Designing an antibody Fv against a MoaD/ThiS family protein

Target, a MoaD/ThiS family protein from Actinomycetes: MPAVTVLIPTLLRPYLDGRSEIGVDLPARGDLSSVLDTLCEGRPLLEQRIRAETGALRRYVNIFVDGEDVRRLGGLDTEVLPGATVMIIQSVAGG

Starting Fv: VH: EVQLVQSGAEVKKPGESLKISCKGSGYDIDDSAMGWVRQMPGKGLEWMGIIELLVDSTRYSPSFQGQVTISADKSITTAYLQWSSLKASDTAMYYCARIGITLESPWADLWGQGTLVTVSS VL: DIVMTQTPLSSPVTLGQPASISCRSSQSLLDSEGKNELSWLQQRPGQPPRLLIYEASNRFSGVPDRFSGSGAGTDFTLKISRVEAEDVGVYYCMQTDELPYTFGGGTKVEIK

The two are predicted to dock like this:
């Protein structure tokens, strides 16, 4: 019963077996950091490419929850509801 | 072999239009941006603008906004720089550069060979 | 726009001696990840620029270890420990912290 669809940018697909999207079951705490923790579980190379050692998003990793840029919302604390789409894009514009 | 190949040198007259190209090959082009850099004769480097192929986004440096058009054809991994009406002051060397957006691809790690544009009557 | 100021404008150096190039930015280049978004480029005569150093101090692949970068925030330095004939050219710092990206004015290194 996947609760969240995560859309994967081209550069990250090798770390997810080539998949362009993946379903993530959301724990009771429904925020972006939880979605990313689940997505990156067992995948340390993927984790490195999404978040810095400080836990912050990489400067060129941009994430949209249902079309809204999380940097204009709560960042990693942004609420992610069941059925949401989380789109990960690598872009210089978010810099 | 990873490279950026630019179109050939151009000799033009004031008022003419021009579109020059920068084609990337040998790498996955969806994962980077391309920038255009001007070098006037005997002068330093100037960023003109960048284009990101995946998100179809173009950003210009303020002094170049409205002076040139940057575009791309992602199906052939090619970025373009174009003028609708050239001026003599457009005489310069124009470089394209790849802008990496990953841990493995630092900024401006790959440069085209340059396209010399000469605008004279 | 972030202003990048390079000194010196020209650096004539005796073969085998060190060279040092300074770059100062009008605001901190420390990005949201704690990285200094400062690169050094070399442009040999008649050639396109090439990347030497990124993130202030990381040597790019294939760059000899006589090139080193240092600094943080607003003050950065490129050093060439022993200048060789092939090091003649113009060196640029470039900030990639915020758009529009900007270059320093360049430093010409030449053999005297």
């Amino acid at each position: 019963m996947p609760a969240v669809t995560v859309l994967i940018p081209t550069l990250l697909r090798p770390y997810l077996d080539g998949r362009s999207e993946i379903g993530v079951d959301l724990p009771a705490r429904g925020d972006l950091s939880s979605v990313l923790d689940t997505l990156c579980e067992g995948r340390p190379l993927l984790e490195q490419r999404i978040r810095a050692e400080t836990g912050a998003l990489r400067r060129y990793v941009n994430i949209f929850v249902d079309g809204e840029d999380v940097r204009r919302l709560g960042g990693l604390d942004t609420e992610v509801l069941p059925g949401a789409t989380v789109m990960i894009i690598q872009s210089v514009a978010g810099g | 072999e990873v490279q950026l190949v630019q179109s050939g040198a151009e000799v033009k007259k004031p008022g003419e239009s021009l579109k020059i190209s920068c084609k990337g090959s040998g790498y996955d082009i969806d994962d980077s941006a391309m920038g255009w850099v001007r070098q006037m004769p005997g002068k330093g480097l100037e960023w003109m603008g960048i284009i990101e192929l995946l998100v179809d986004s173009t950003r210009y440096s303020p002094s170049f906004q409205g002076q040139v058009t940057i575009s791309a054809d992602k199906s052939i991994t090619t970025a373009y720089l174009q003028w609708s009406s050239l001026k003599a002051s457009d005489t310069a060397m124009y470089y394209c550069a790849r802008i990496g957006i990953t841990l493995e691809s630092p900024w401006a790690d790959l440069w085209g060979q340059g396209t010399l544009v000469t605008v004279s009557s | 726009d972030i202003v990048m100021t390079q000194t010196p404008l020209s650096s004539p150096v005796t073969l085998g001696q060190p060279a040092s190039i300074s770059c100062r930015s009008s605001q901190s280049l420390l990005d949201s990840e704690g990285k200094n978004e400062l690169s050094w480029l070399q442009q040999r005569p008649g050639q396109p620029p090439r990347l030497l150093i990124y993130e202030a101090s990381n040597r790019f692949s294939g760059v000899p270890d006589r090139f080193s970068g240092s600094g943080a925030g607003t003050d950065f330095t490129l050093k060439i420990s022993r200048v060789e004939a092939e090091d003649v050219g113009v060196y640029y710092c470039m900030q990639t912290d915020e758009l529009p990206y900007t270059f320093g004015g360049g430093t010409k290194v030449e053999i005297k």

The site spans target Pro9 to Arg13, Arg49, Arg58 to Tyr60, Phe64, Met87 and the C-terminal stretch from Ile89 to Gly95. Binder residues are prefixed H: (heavy) or L: (light) and numbered sequentially along each chain; target residues have no prefix. All structures and binding outcomes here are computer predictions, not measurements.

1. Problem: H:P106T replaces a proline with no stable contact, and L:D31N an aspartate salt-bridged to Arg59. Is this variant predicted to retain less affinity than the starting design?

Solution: No, it is predicted to hold more, and becomes the running best. The pose shifts: H:Thr106 lies against Tyr60, L:Asn31 touches Arg59 without the bridge, and H:Asp28 and H:Asp30 hydrogen-bond to Thr10. These gains may outweigh the lost charge pair.

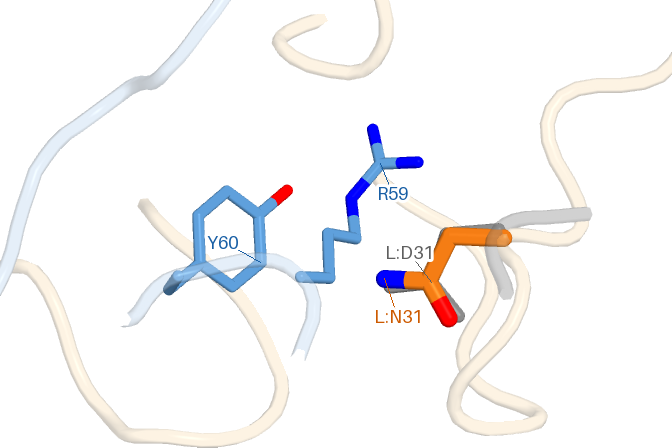
L:D31N beside target Arg59 and Tyr60, with the old binder overlaid on the new pose (old side chain gray, new orange, target blue). Only one of the repeated predictions is pictured each time, with dashes for its possible hydrogen bonds; some don't hold up in repeat predictions, and the text doesn't count them.

2. Problem: H:D28T changes an aspartate hydrogen-bonded to Thr10, and H:D31Q one that grazes Gln90. What would you expect them to do to binding, if anything?

Solution: Probably strengthen it, the model predicts, and both are kept. H:Thr28 only brushes Thr10, while H:Gln31 settles against it. Shedding charge near Thr10 may help, though neither mutation is tested alone.

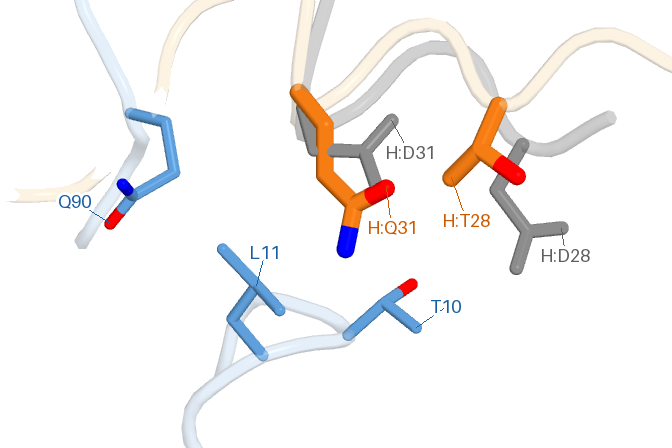
H:D28T and H:D31Q with target Thr10, Leu11 and Gln90.

3. Problem: Say we engineer in L:D97F and L:Y101D. L:Asp97 holds Arg59 by a salt bridge and a backbone hydrogen bond; L:Tyr101 skims Val92. Gain, loss or no real change?

Solution: A large predicted loss, with no reliable docking. Phenylalanine cannot form the salt bridge, and aspartate is probably a poor neighbour for Val92.

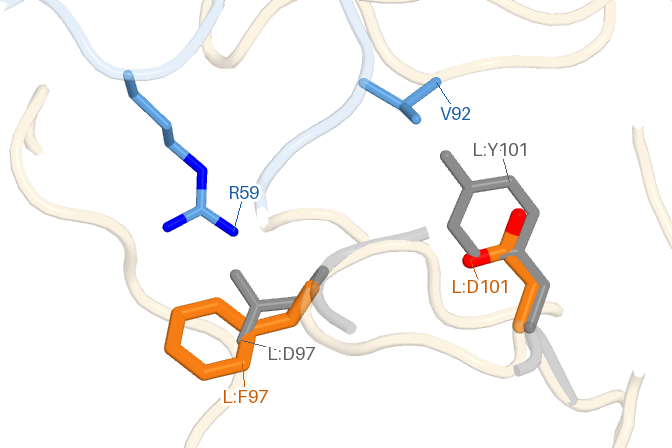
L:D97F and L:Y101D with target Arg59 and Val92.

4. Problem: H:Q31N shortens the side chain resting on Thr10, and L:N31D restores a charge where asparagine touches Arg59. Does predicted affinity fall below the running best?

Solution: No, it rises, and both mutations carry forward. H:Asn31 contacts Leu11 and Gln90, while L:Asp31 regains its Arg59 salt bridge and hydrogen-bonds to Tyr60. Better fit, charge pairing or both could be responsible.

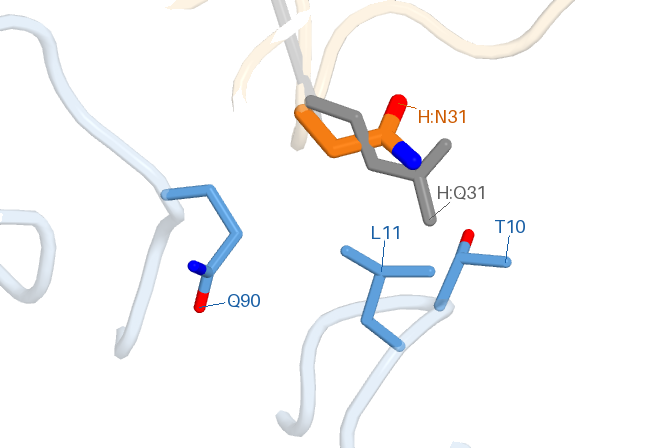
H:Q31N among target Thr10, Leu11 and Gln90.

5. Problem: H:D30E lengthens an aspartate that touches Pro9, hydrogen-bonds to Thr10 and the Gln90 backbone, and pairs with Arg13. L:L99V trims a leucine grazing Val92, Ala93 and Gly95. What should happen to binding?

Solution: It is expected to weaken greatly. H:Glu30 still reaches Thr10 and Arg13 but loses Pro9 and the backbone bonds, and H:Asn31 loses its packing. L:Val99 remains peripheral. The longer acid may fit this spot poorly.

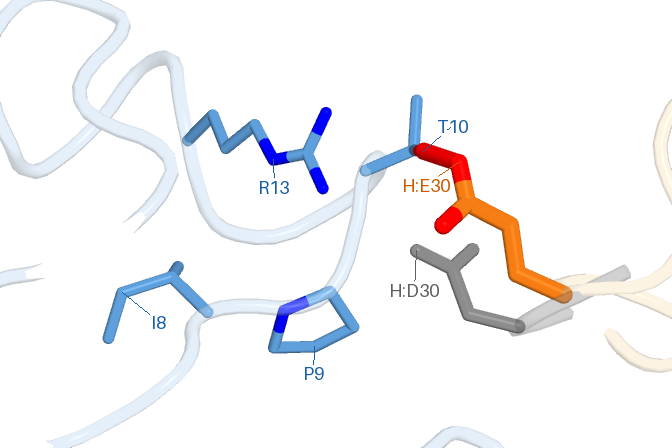
H:D30E near target Pro9, Thr10 and Arg13.

6. Problem: Suppose we introduce H:E52R and L:S32T. H:Glu52 hydrogen-bonds to Ser91 and the Val92 backbone; L:Ser32 hardly reaches Arg59. Gain, loss or neither?

Solution: A large computed loss, without a trustworthy bound arrangement. Arginine is longer than glutamate and donates hydrogen bonds where glutamate accepts them, which may not suit the target's tail.

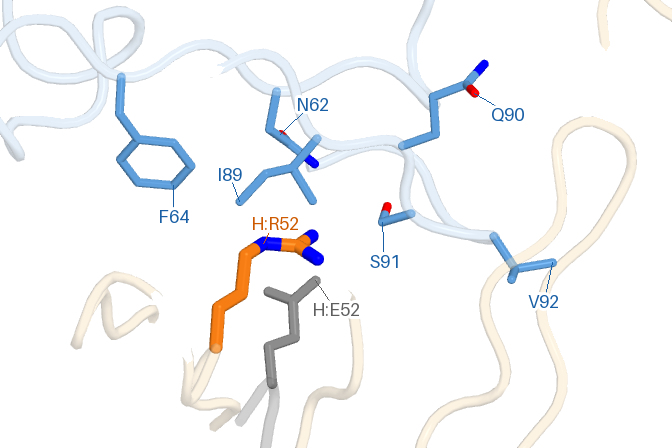
H:E52R with target Phe64 and Ile89 to Val92.

7. Problem: H:T28D alters a threonine brushing Thr10, and H:N31Y an asparagine lying against Leu11 and Gln90. Does this variant retain less modelled affinity?

Solution: Yes, far less. H:Asp28 hydrogen-bonds to Thr10 again and H:Tyr31 meets Thr10 and Gln90, but H:Asp30 loses its packing and its Gln90 backbone bond. The added bulk or charge may displace that neighbour.

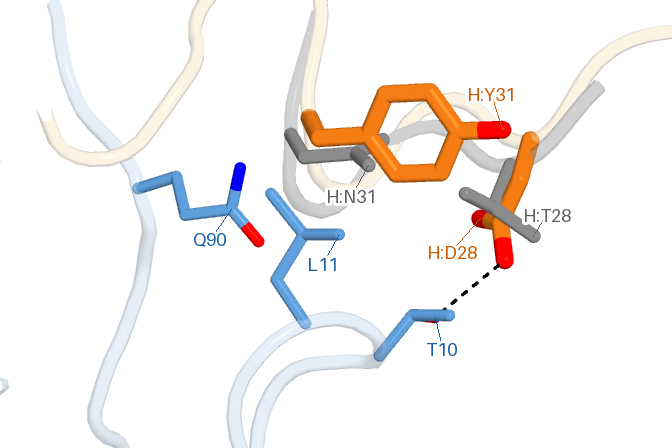
H:T28D and H:N31Y beside target Thr10, Leu11 and Gln90.

8. Problem: L:S32W enlarges a serine at the edge of Arg59. L:E33D shortens a glutamate that pairs with Arg58, bonds to the Arg59 backbone and leans on Arg59 and Tyr60. What effect would you expect?

Solution: Much weaker predicted binding, and the model cannot place the variant with confidence. Tryptophan may crowd the loop, or aspartate may fall short of its partners.

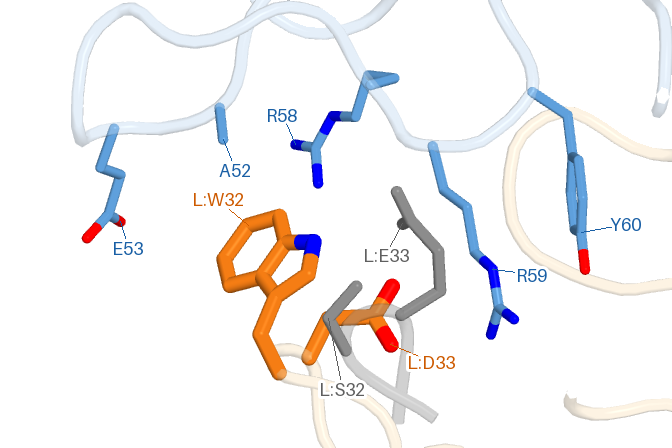
L:S32W and L:E33D near target Arg58, Arg59 and Tyr60.

9. Problem: Say we make H:L53P, at a leucine with no lasting contact, and H:V55Y, at a valine nestled against Phe64 and Ile89. Gain, loss or no change?

Solution: A large predicted loss. In a shifted pose, H:Tyr55 leaves Phe64 and lies along Ile89 to Ser91, while H:Asp30 loses Pro9, Arg13 and the Thr10 backbone. The bigger ring or the rigid proline may force that shift.

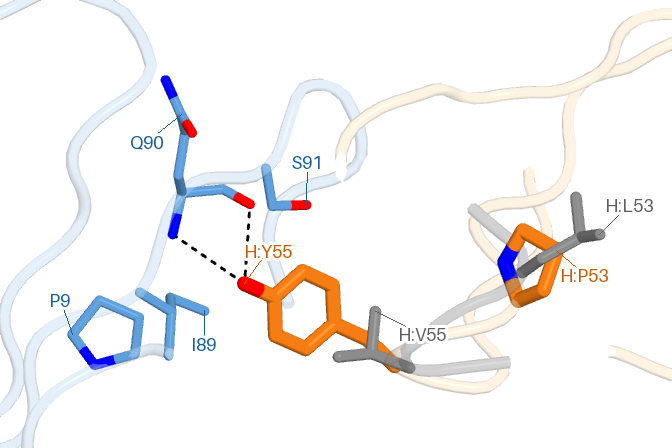
H:L53P and H:V55Y with target Pro9 and Ile89 to Ser91, the old binder overlaid on the new pose.

10. Problem: H:I50W and H:R59N replace residues in faint contact with the tail, the first at Val92 and the second at Gly94 and Gly95. Is predicted affinity lower than for the running best?

Solution: Yes, much lower, and no convincing complex emerges. Such light contacts do not explain the drop, although tryptophan might crowd the tail.

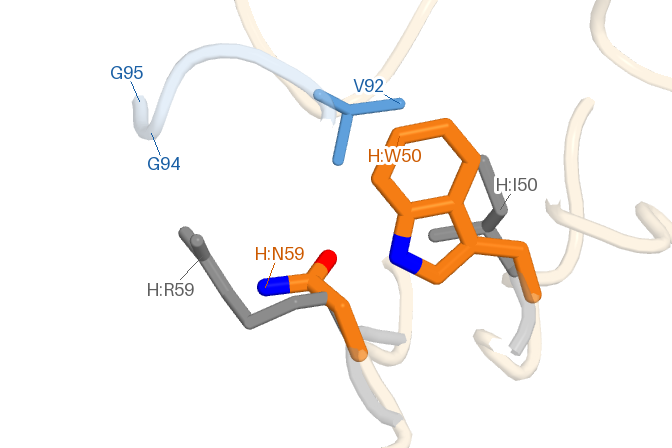
H:I50W and H:R59N with target Val92, Gly94 and Gly95.

11. Problem: H:D30M replaces the aspartate engaging Pro9, Thr10, Arg13 and Gln90, and H:N31M the asparagine against Leu11 and Gln90. How would you expect binding to respond?

Solution: It is predicted to weaken sharply, leaving the binding mode uncertain. Methionine presumably cannot replace the polar bonds to Thr10 and Arg13.

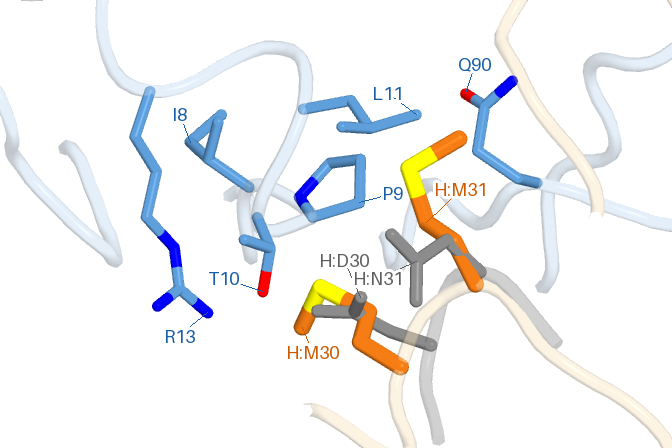
H:D30M and H:N31M among target Pro9 to Leu11, Arg13 and Gln90.

12. Problem: Suppose we add H:V55L, where valine meets Phe64 and Ile89, and H:T102N, where the threonine's backbone bonds to Gln90. Gain, loss or neither?

Solution: A large modelled loss. H:Leu55 keeps the valine's partners, but H:Asn102 loses the Gln90 bond, and L:Asp31, L:Glu33 and L:Glu37 lose contacts with Tyr60. A disturbance may spread across both chains.

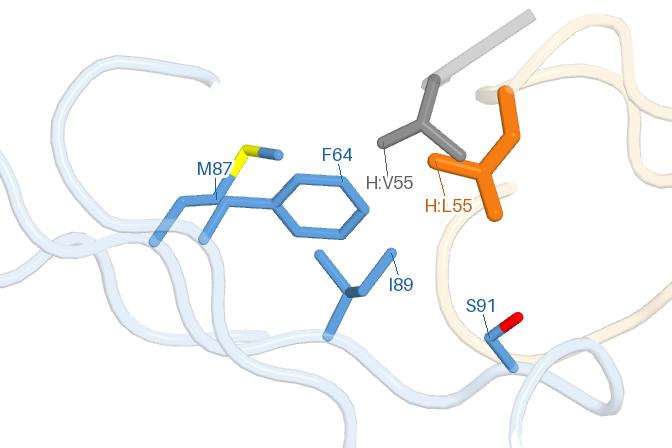
H:V55L with target Phe64, Met87, Ile89 and Ser91.

13. Problem: H:E52Y replaces the glutamate bonded to Ser91 and Val92, and H:E104D one that skims Arg58 and Tyr60. Does the variant keep less computed affinity?

Solution: Yes, far less, with no dependable docking. A rigid aromatic ring may be unable to reproduce the hydrogen bonds along the tail, though its effect is not isolated.

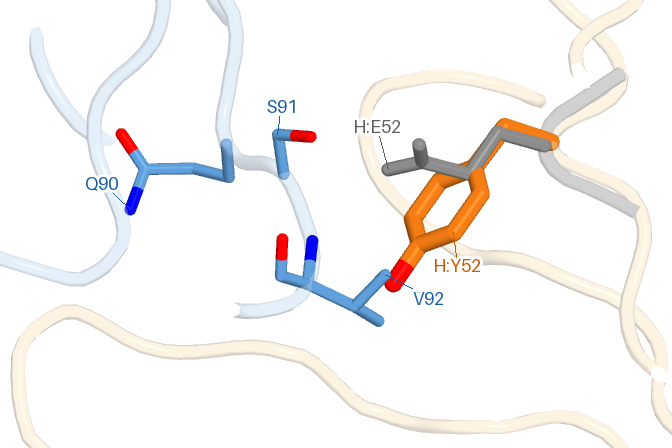
H:E52Y beside target Gln90, Ser91 and Val92.

14. Problem: H:E52Q neutralizes that same partner of Ser91 and Val92, and H:G100L enlarges a glycine with no stable target contact. What would you expect for binding strength?

Solution: It is predicted to increase, making this variant the running best. H:Gln52 keeps Ser91 and bonds to the backbone of Gln90 instead of Val92, plausibly because an amide of similar size can both donate and accept hydrogen bonds. H:Leu100 has no stable contact either, so any contribution from it is probably indirect.

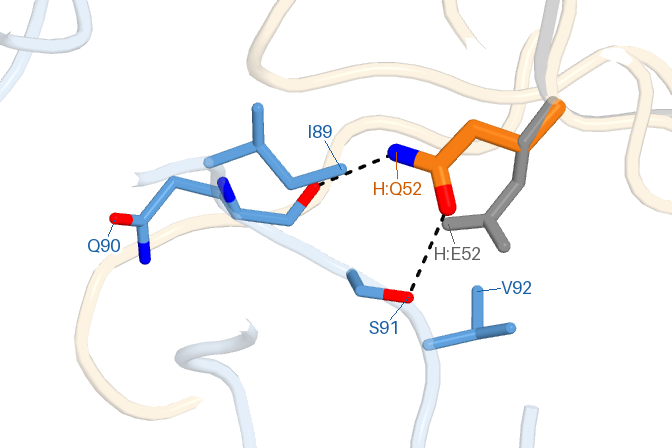
H:E52Q alongside target Ile89 to Val92.

15. Problem: Say we engineer in H:D30G, removing the side chain bonded to Thr10 and Arg13, and L:E33D, shortening the one spanning Arg58 to Tyr60. Gain, loss or no real change?

Solution: A large predicted loss. H:Gly30 merely grazes Gln90, and L:Asp33 keeps only the Arg58 salt bridge. Thinner contacts at both patches probably account for it.

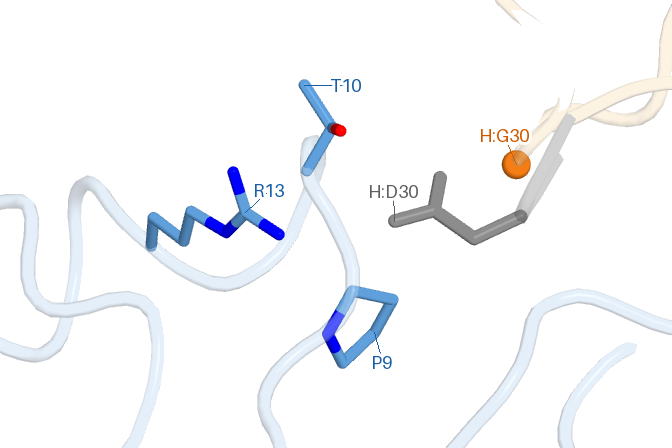
H:D30G near target Pro9, Thr10 and Arg13.

The best design overall is variant 14: VH: EVQLVQSGAEVKKPGESLKISCKGSGYTIDNSAMGWVRQMPGKGLEWMGIIQLLVDSTRYSPSFQGQVTISADKSITTAYLQWSSLKASDTAMYYCARILITLESTWADLWGQGTLVTVSS VL: DIVMTQTPLSSPVTLGQPASISCRSSQSLLDSEGKNELSWLQQRPGQPPRLLIYEASNRFSGVPDRFSGSGAGTDFTLKISRVEAEDVGVYYCMQTDELPYTFGGGTKVEIK

It carries H:D28T, H:D31N, H:E52Q, H:G100L and H:P106T with the original light chain. Its interface is confidently modelled, and its predicted binding is far better than the starting design's.

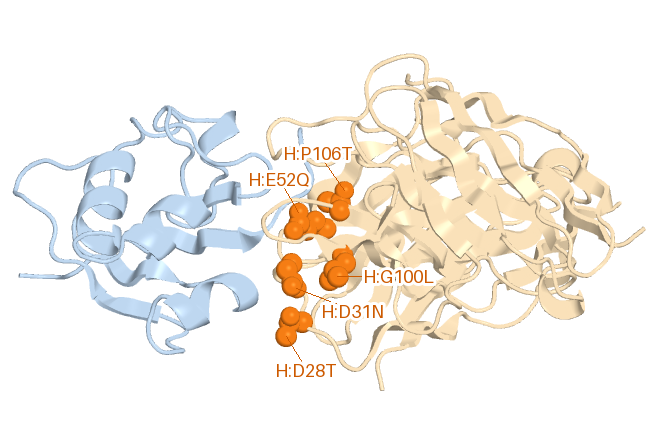
The final complex, with the target pale blue, the binder pale orange and side chains that differ from the start as orange spheres.

The predictions favor acids facing the target's arginines: H:Asp30 at Arg13 and neighbouring Thr10, the longer L:Glu33 at Arg58, and L:Asp31 and L:Asp97 at Arg59. They favor neutral amides near Gln90 and Ser91, supplied by H:Asn31 and H:Gln52. Nonaromatic side chains provide the packing, with H:Leu54 on Met87, H:Val55 on Phe64 and Ile89, H:Ile101 against Tyr60 and the tail, and H:Thr106 on Tyr60, while the H:Thr102 backbone holds Gln90.

The predictions disfavor variants that replace H:Asp30 or L:Asp97, shorten L:Glu33, or put bulkier residues in place of H:Asn31, H:Ile50, H:Gln52 or H:Val55. Because the mutations come in pairs, each single-position preference remains an inference.